# Designing a minibinder against UPF0102 protein D6706_17615

The target is UPF0102 protein D6706_17615, from Chloroflexota: MKHLNKRPKKSNKRGHQKKLGAWGESLAATHLKAKGYTILARNWRCAVGEIDLVAQVGETVVFVEVKTRRGRGYGTPEEGITRRKAQQLWQLAEMYLAEHELGDVDWQIDLVAVELDEQGKLLRCEHVPNVVWGW

The starting design is a minibinder of 93 residues: QLFGDLKPVELTPKQKKKFDKLMKEGKKEMEELVAKGASEEELLKQLKKIKKKFRKYAKKNLPPEFLRLPFFQYGGDPGPHEVLMEYRKLQRQ

The site includes the target's C-terminal loop, from Pro129 to Trp135, an acidic patch at Asp104 and Asp106, and a helix bearing Arg83, Ala86, Gln87 and Trp90. The helical binder meets these with a mixture of hydrophobic and basic side chains. All structures and binding effects here come from a structure prediction model, so they are presumably sensible estimates, but none has been measured.

Each step starts from the best design so far and is compared with it. Substitutions are carried forward only where stated.

Step 1. Arg55Leu replaces an arginine in binder helix 2 that lies against target Trp135 and hydrogen-bonds to its backbone. The variant is a much poorer predicted binder, and it cannot be placed reliably on the target. Leucine is hydrophobic but has no hydrogen-bond donor in its side chain, which suggests that this position needs a long side chain with a polar or positive tip.

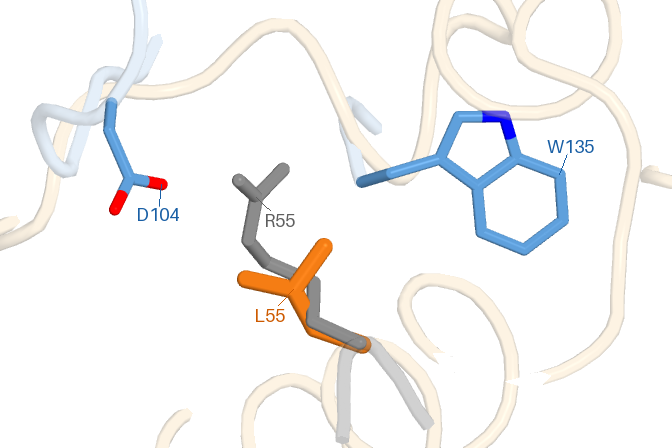
Arg55Leu overlaid on the earlier pose, with the old side chain gray, the new one orange, and target Asp104 and Trp135 blue. Throughout, dashed lines are the polar contacts of just the one model drawn; the text goes by what most predictions agree on, which may be fewer bonds.

Step 2. Phe71Trp and Phe72Tyr alter neighbors in binder helix 4. Phe71 touches target Trp90, Trp133 and Trp135, while Phe72 rests on target Arg83, Ala86 and Gln87. The result is a better predicted binder, and both substitutions are carried forward. Trp71 leaves target Trp90 but keeps the other two tryptophans and adds a hydrogen bond to the Trp133 backbone. Tyr72 sits against target Gln87, and binder Phe3 reaches target Trp90 as binder Arg68 loses its backbone bond there. The new bond from Trp71 may help, although neither substitution is tested alone.

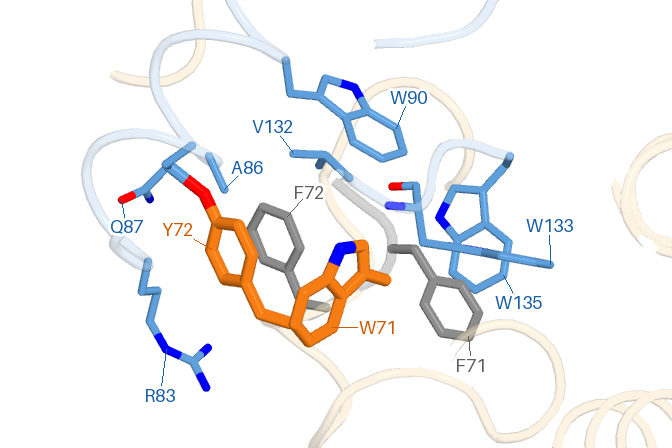
Phe71Trp and Phe72Tyr, with target residues including Gln87, Trp90, Trp133 and Trp135.

Step 3. Lys52Ala and Lys59Val replace helix 2 lysines that form salt bridges with target Asp106 and Asp104, respectively, while Leu67Arg changes a helix 3 contact with target Trp135. Together they give a far poorer predicted binder. Ala52 and Val59 make no lasting contact, and binder Trp71 loses its hydrogen bond. Arg67 stays on Trp135 and pairs with Asp104, but one new salt bridge apparently cannot make up for these losses.

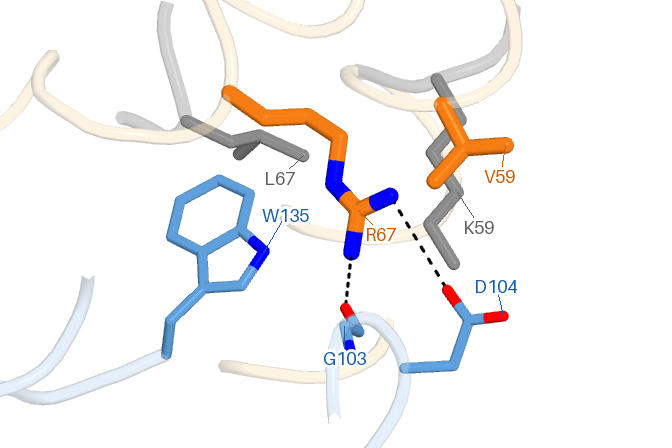
Leu67Arg and Lys59Val beside target Gly103, Asp104 and Trp135.

Step 4. Phe66Glu replaces a ring in binder helix 3 that touches target Trp135, and Lys89Glu changes a helix 5 residue with no stable contact. This design is a much poorer predicted binder. Neither glutamate engages the target, and binder Leu67 also comes away from Trp135. Placing a charge in this hydrophobic cluster is a likely cost, and added negative charge may also suit the acidic site badly.

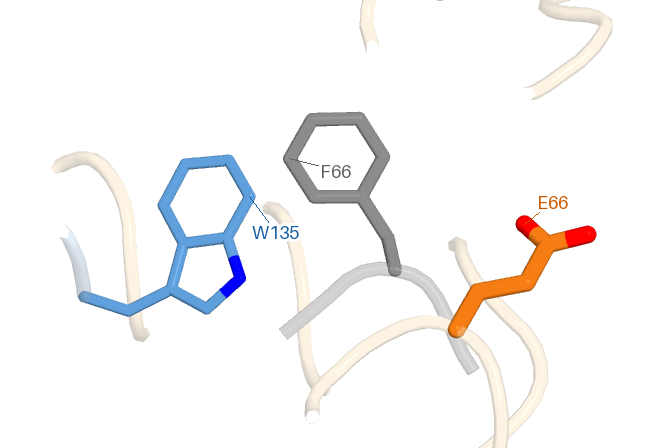
Phe66Glu shown with target Trp135.

Step 5. Leu44Thr, Phe66Ile and Arg92Gln come together. Binder Leu44 touches target Pro129 and Asn130, Phe66 touches target Trp135, and Arg92 lies on target Thr76 while pairing with Glu78 and Glu126. A far poorer predicted binder results. Thr44 and Ile66 only graze the target, and Gln92 keeps the Thr76 contact without either salt bridge. Reduced packing and lost charge pairing could both contribute, even though glutamine removes a like charge near target Arg124.

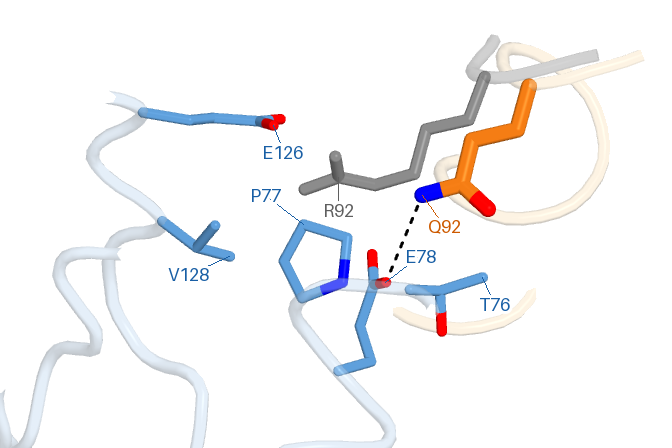
Arg92Gln with target residues including Thr76, Glu78 and Glu126.

Step 6. The substitutions are Arg55Lys, Pro70Ile and Tyr72Met. Binder Arg55 now pairs with target Asp106 as well as holding Trp135, the loop residue Pro70 rests on target Trp90, and Tyr72 meets target Gln87. The combination is a much poorer predicted binder, with no trustworthy placement on the target. Replacing proline might loosen the loop before helix 4, but there are no contacts to show which change is responsible.

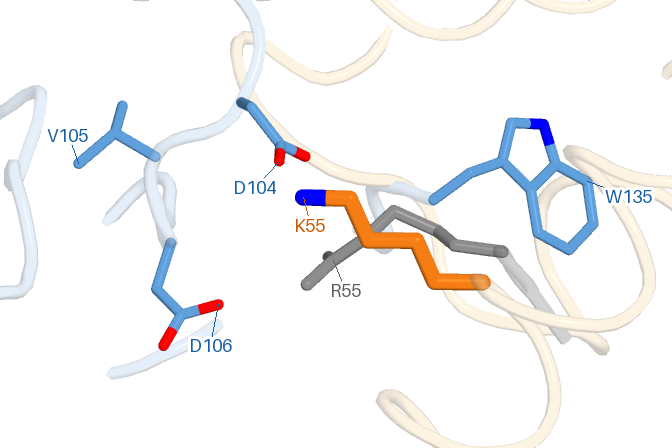
Arg55Lys overlaid on the earlier pose, with target Asp104, Val105, Asp106 and Trp135.

Step 7. Phe19Tyr and Phe66Asn change two binder rings that touch target Trp135. His81Met replaces a helix 5 histidine that hydrogen-bonds to the backbone of target Asn130 and lies against Val132 and Trp133. The three make a far poorer predicted binder. Tyr19 stays on Trp135, but Asn66 hardly reaches it and binder Leu67 loses it. Met81 touches target Val131 and Trp133 without the hydrogen bond, so the grip on the terminal loop probably suffers in two places.

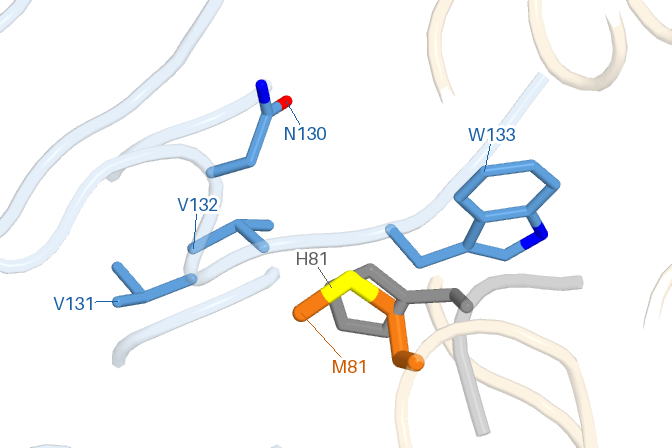
His81Met beside target Asn130, Val131, Val132 and Trp133.

Step 8. Lys89Arg exchanges one positive side chain for another at a helix 5 position with no persistent target contact. The variant is about as good a predicted binder as the best design so far, and Lys89 stays. Arg89 just brushes target Glu79, while binder Arg55 shifts its salt bridge from target Asp106 to Asp104. Keeping the same charge at the rim of the interface seems to change little.

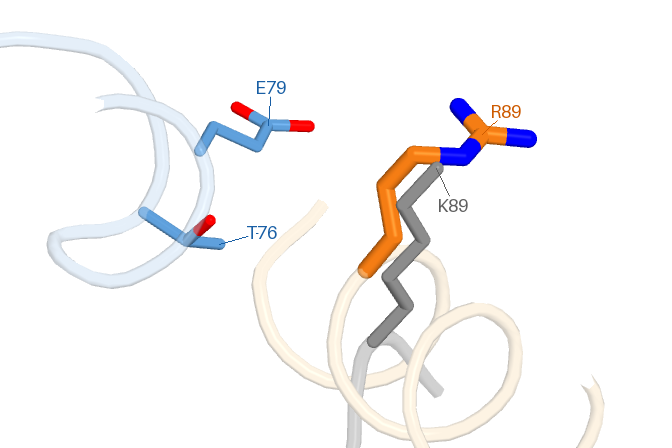
Lys89Arg near target Thr76 and Glu79.

Step 9. Gly4Tyr changes a binder loop residue with no regular target contact, and His81Leu replaces the histidine that meets target Asn130, Val132 and Trp133. The pair yields a poorer predicted binder. Tyr4 finds no partner, Leu81 keeps only Trp133, and binder Trp71 loses its hydrogen bond. Like methionine, leucine cannot reproduce the histidine's bond to the Asn130 backbone, a plausible cost, although an effect of replacing the flexible glycine cannot be excluded.

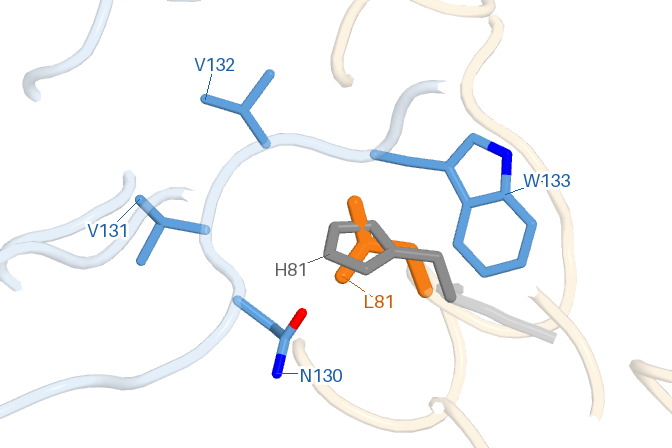
His81Leu beside target Asn130, Val131, Val132 and Trp133.

Step 10. Phe19Leu replaces the helix 1 ring that contacts target Trp135, and Glu40His changes a helix 2 residue that only skims target Pro129. This is a much poorer predicted binder. His40 remains as marginal as the glutamate, whereas Leu19 no longer holds Trp135. The shorter reach of leucine is the likelier explanation, though the two changes are not separated.

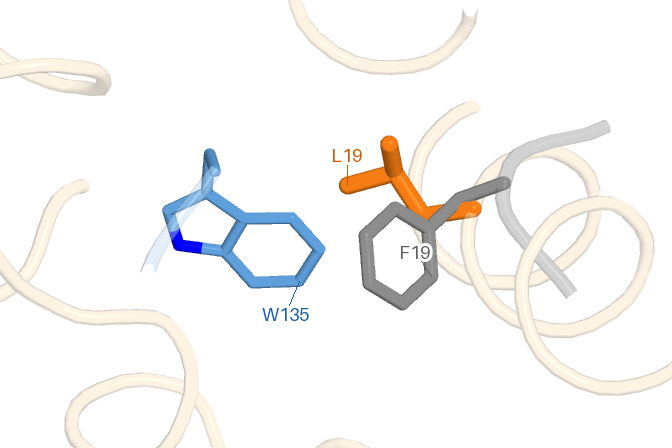
Phe19Leu shown with target Trp135.

Step 11. Arg68Asn replaces a helix 3 arginine that forms a salt bridge with target Glu94, and His81Phe replaces the histidine bonded to target Asn130. The outcome is a far poorer predicted binder whose position on the target is uncertain. Contacts cannot explain this, but asparagine lacks the charge and phenylalanine lacks the ring nitrogens that served the old interactions.

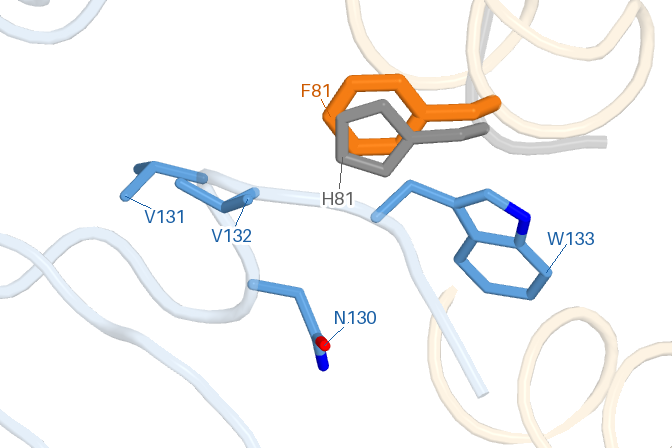
His81Phe overlaid on the earlier pose, with target Asn130 through Trp133.

Step 12. Leu44Ala shortens the binder side chain on target Pro129 and Asn130, and Tyr72Leu replaces the ring on target Gln87. The design is a poorer predicted binder. Ala44 loses contact, while Leu72 touches target Gln87 and Trp90 and bonds through its backbone to Arg83 and Gln87. These gains may be outweighed along the terminal loop, where binder Phe19 also loses its packing and Trp71 its hydrogen bond.

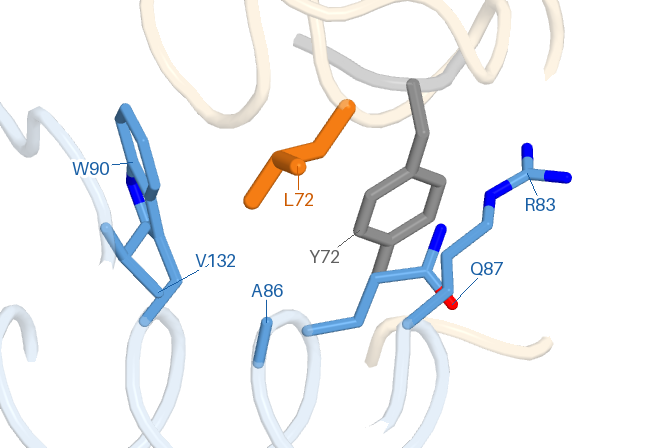
Tyr72Leu with target residues including Arg83, Gln87 and Trp90.

Step 13. Phe54Ala removes a helix 2 ring that lies against target Trp135. This single substitution gives a better predicted binder and is carried forward. Ala54 makes only light contact with Trp135. Its neighbor Arg55 gives up the bond to that residue's backbone, gaining a hydrogen bond to the backbone of target Gly103 and a salt bridge with Asp104. The smaller side chain may relieve crowding and let helix 2 settle against the acidic patch.

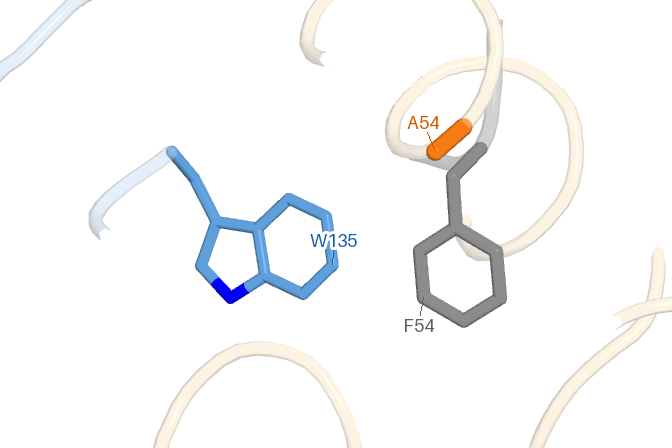
Phe54Ala shown with target Trp135.

Step 14. Lys51Gln changes a helix 2 lysine that hydrogen-bonds to target Asn130 and lies along Trp133. On its own, it makes a much poorer predicted binder. Gln51 still touches Trp133, but the hydrogen bond disappears, as does the packing of binder Leu47 on Asn130. Glutamine is shorter and neutral, so the reach or charge of lysine probably matters here.

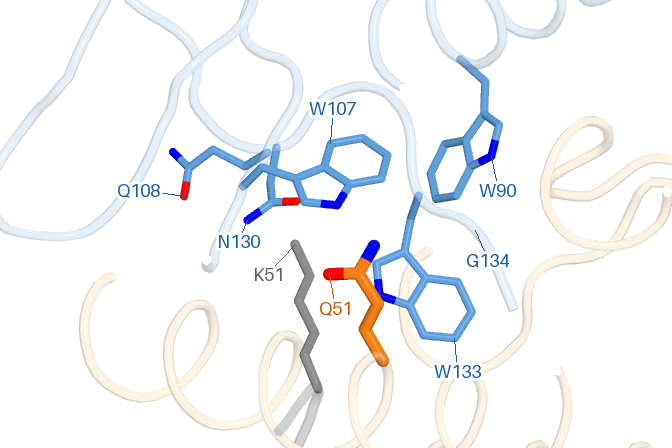
Lys51Gln with target residues including Gln108, Asn130 and Trp133.

Step 15. Phe3Leu, Pro70Ile and Tyr72Ile alter the binder where it faces the target helix. Phe3 touches target Gln91, Pro70 sits on target Trp90, and Tyr72 now only grazes target Ala86 and Val132. The variant is a far poorer predicted binder, and no dependable complex emerges. Sharing Pro70Ile with step 6 casts suspicion on that substitution, but both steps also replace Tyr72, so the cause stays open.

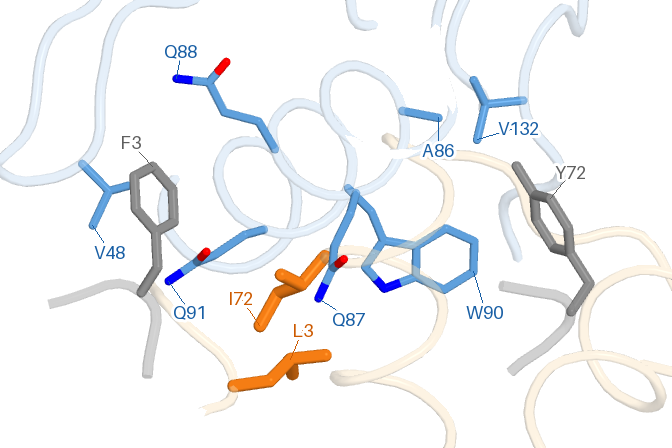
Tyr72Ile and Phe3Leu overlaid on the earlier pose, with target residues including Ala86, Trp90, Gln91 and Val132.

Step 16. Arg55Lys, Trp71Met and Gly75Arg are made together. Binder Arg55 bonds to the backbones of target Gly103 and Val105, pairs with Asp104 and touches Trp135. Binder Trp71 also touches Trp135, while Gly75 in helix 4 has no stable contact. The result is a better predicted binder, and all three are kept. Lys55 bonds to the backbones of target Val105 and Trp135 and pairs with Asp106, Met71 spans target Trp133 and Trp135, and Arg75 has no steady partner. Binder Met23 also reaches Trp133, though Phe66 leaves Trp135. The slimmer lysine and flexible methionine may fit the tryptophans better, but no single substitution can be credited.

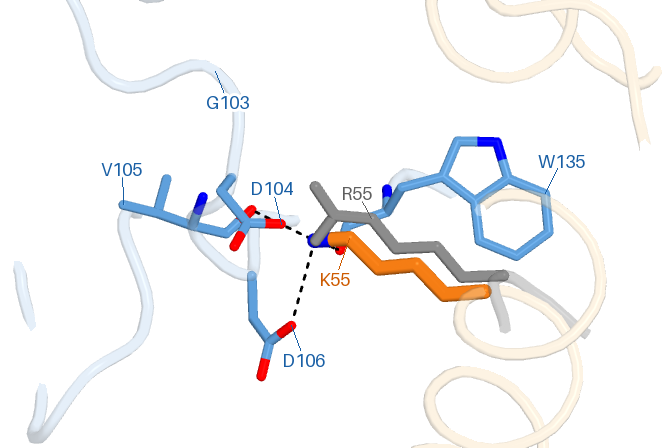
Arg55Lys with target Gly103 through Asp106 and Trp135.

Step 17. Leu67Glu puts an acidic side chain in helix 3, where leucine rests on target Trp135. It produces a poorer predicted binder. Glu67 hydrogen-bonds to Trp135 through its own backbone but loses the packing, and binder Pro70 and Tyr72 lose contacts with the target helix. A carboxylate is probably a poor replacement for hydrophobic cover on the tryptophan ring.

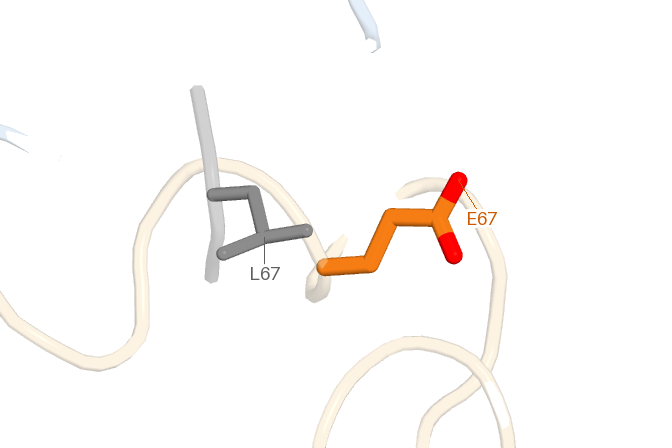
Leu67Glu, with the old binder overlaid on the new pose.

The best design overall comes from step 16 and is a far better predicted binder than the start, with a confidently modelled interface. It carries Phe54Ala, Arg55Lys, Phe71Met, Phe72Tyr and Gly75Arg.

Its sequence is: QLFGDLKPVELTPKQKKKFDKLMKEGKKEMEELVAKGASEEELLKQLKKIKKKAKKYAKKNLPPEFLRLPMYQYRGDPGPHEVLMEYRKLQRQ

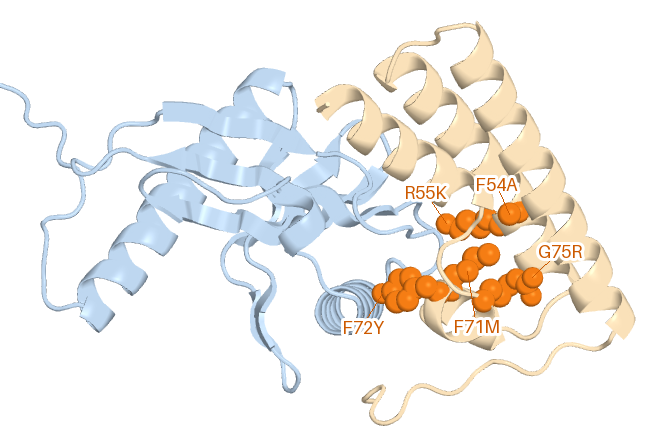
The whole final complex, with the target pale blue, the binder pale orange and side chains that differ from the start as orange spheres.

The predictions favor a binder that surrounds target Trp133 and Trp135 with hydrophobic side chains, here Phe19, Met23, Leu47, Leu67, Met71 and Pro78. Fit seems to count for more than bulk: alanine is preferred to phenylalanine at binder position 54, and both tryptophan and methionine appear at 71 in improved designs.

Around that core, they favor polar groups that reach specific partners. Binder Lys51 and His81 hydrogen-bond to target Asn130. A long, positive residue at binder position 55 engages the target backbone and, with Lys59, the acidic patch, while binder Arg92 pairs with target Glu78 and Glu126.

The clearest things to avoid, each tested alone, are leucine at binder position 55, glutamine at 51 and glutamate at 67. With less certainty, because the substitutions come in groups, the predictions also favor keeping the binder's salt bridges, its Phe19, Leu44, Phe66 and His81, and the Pro70 and Tyr72 pair that faces the target helix.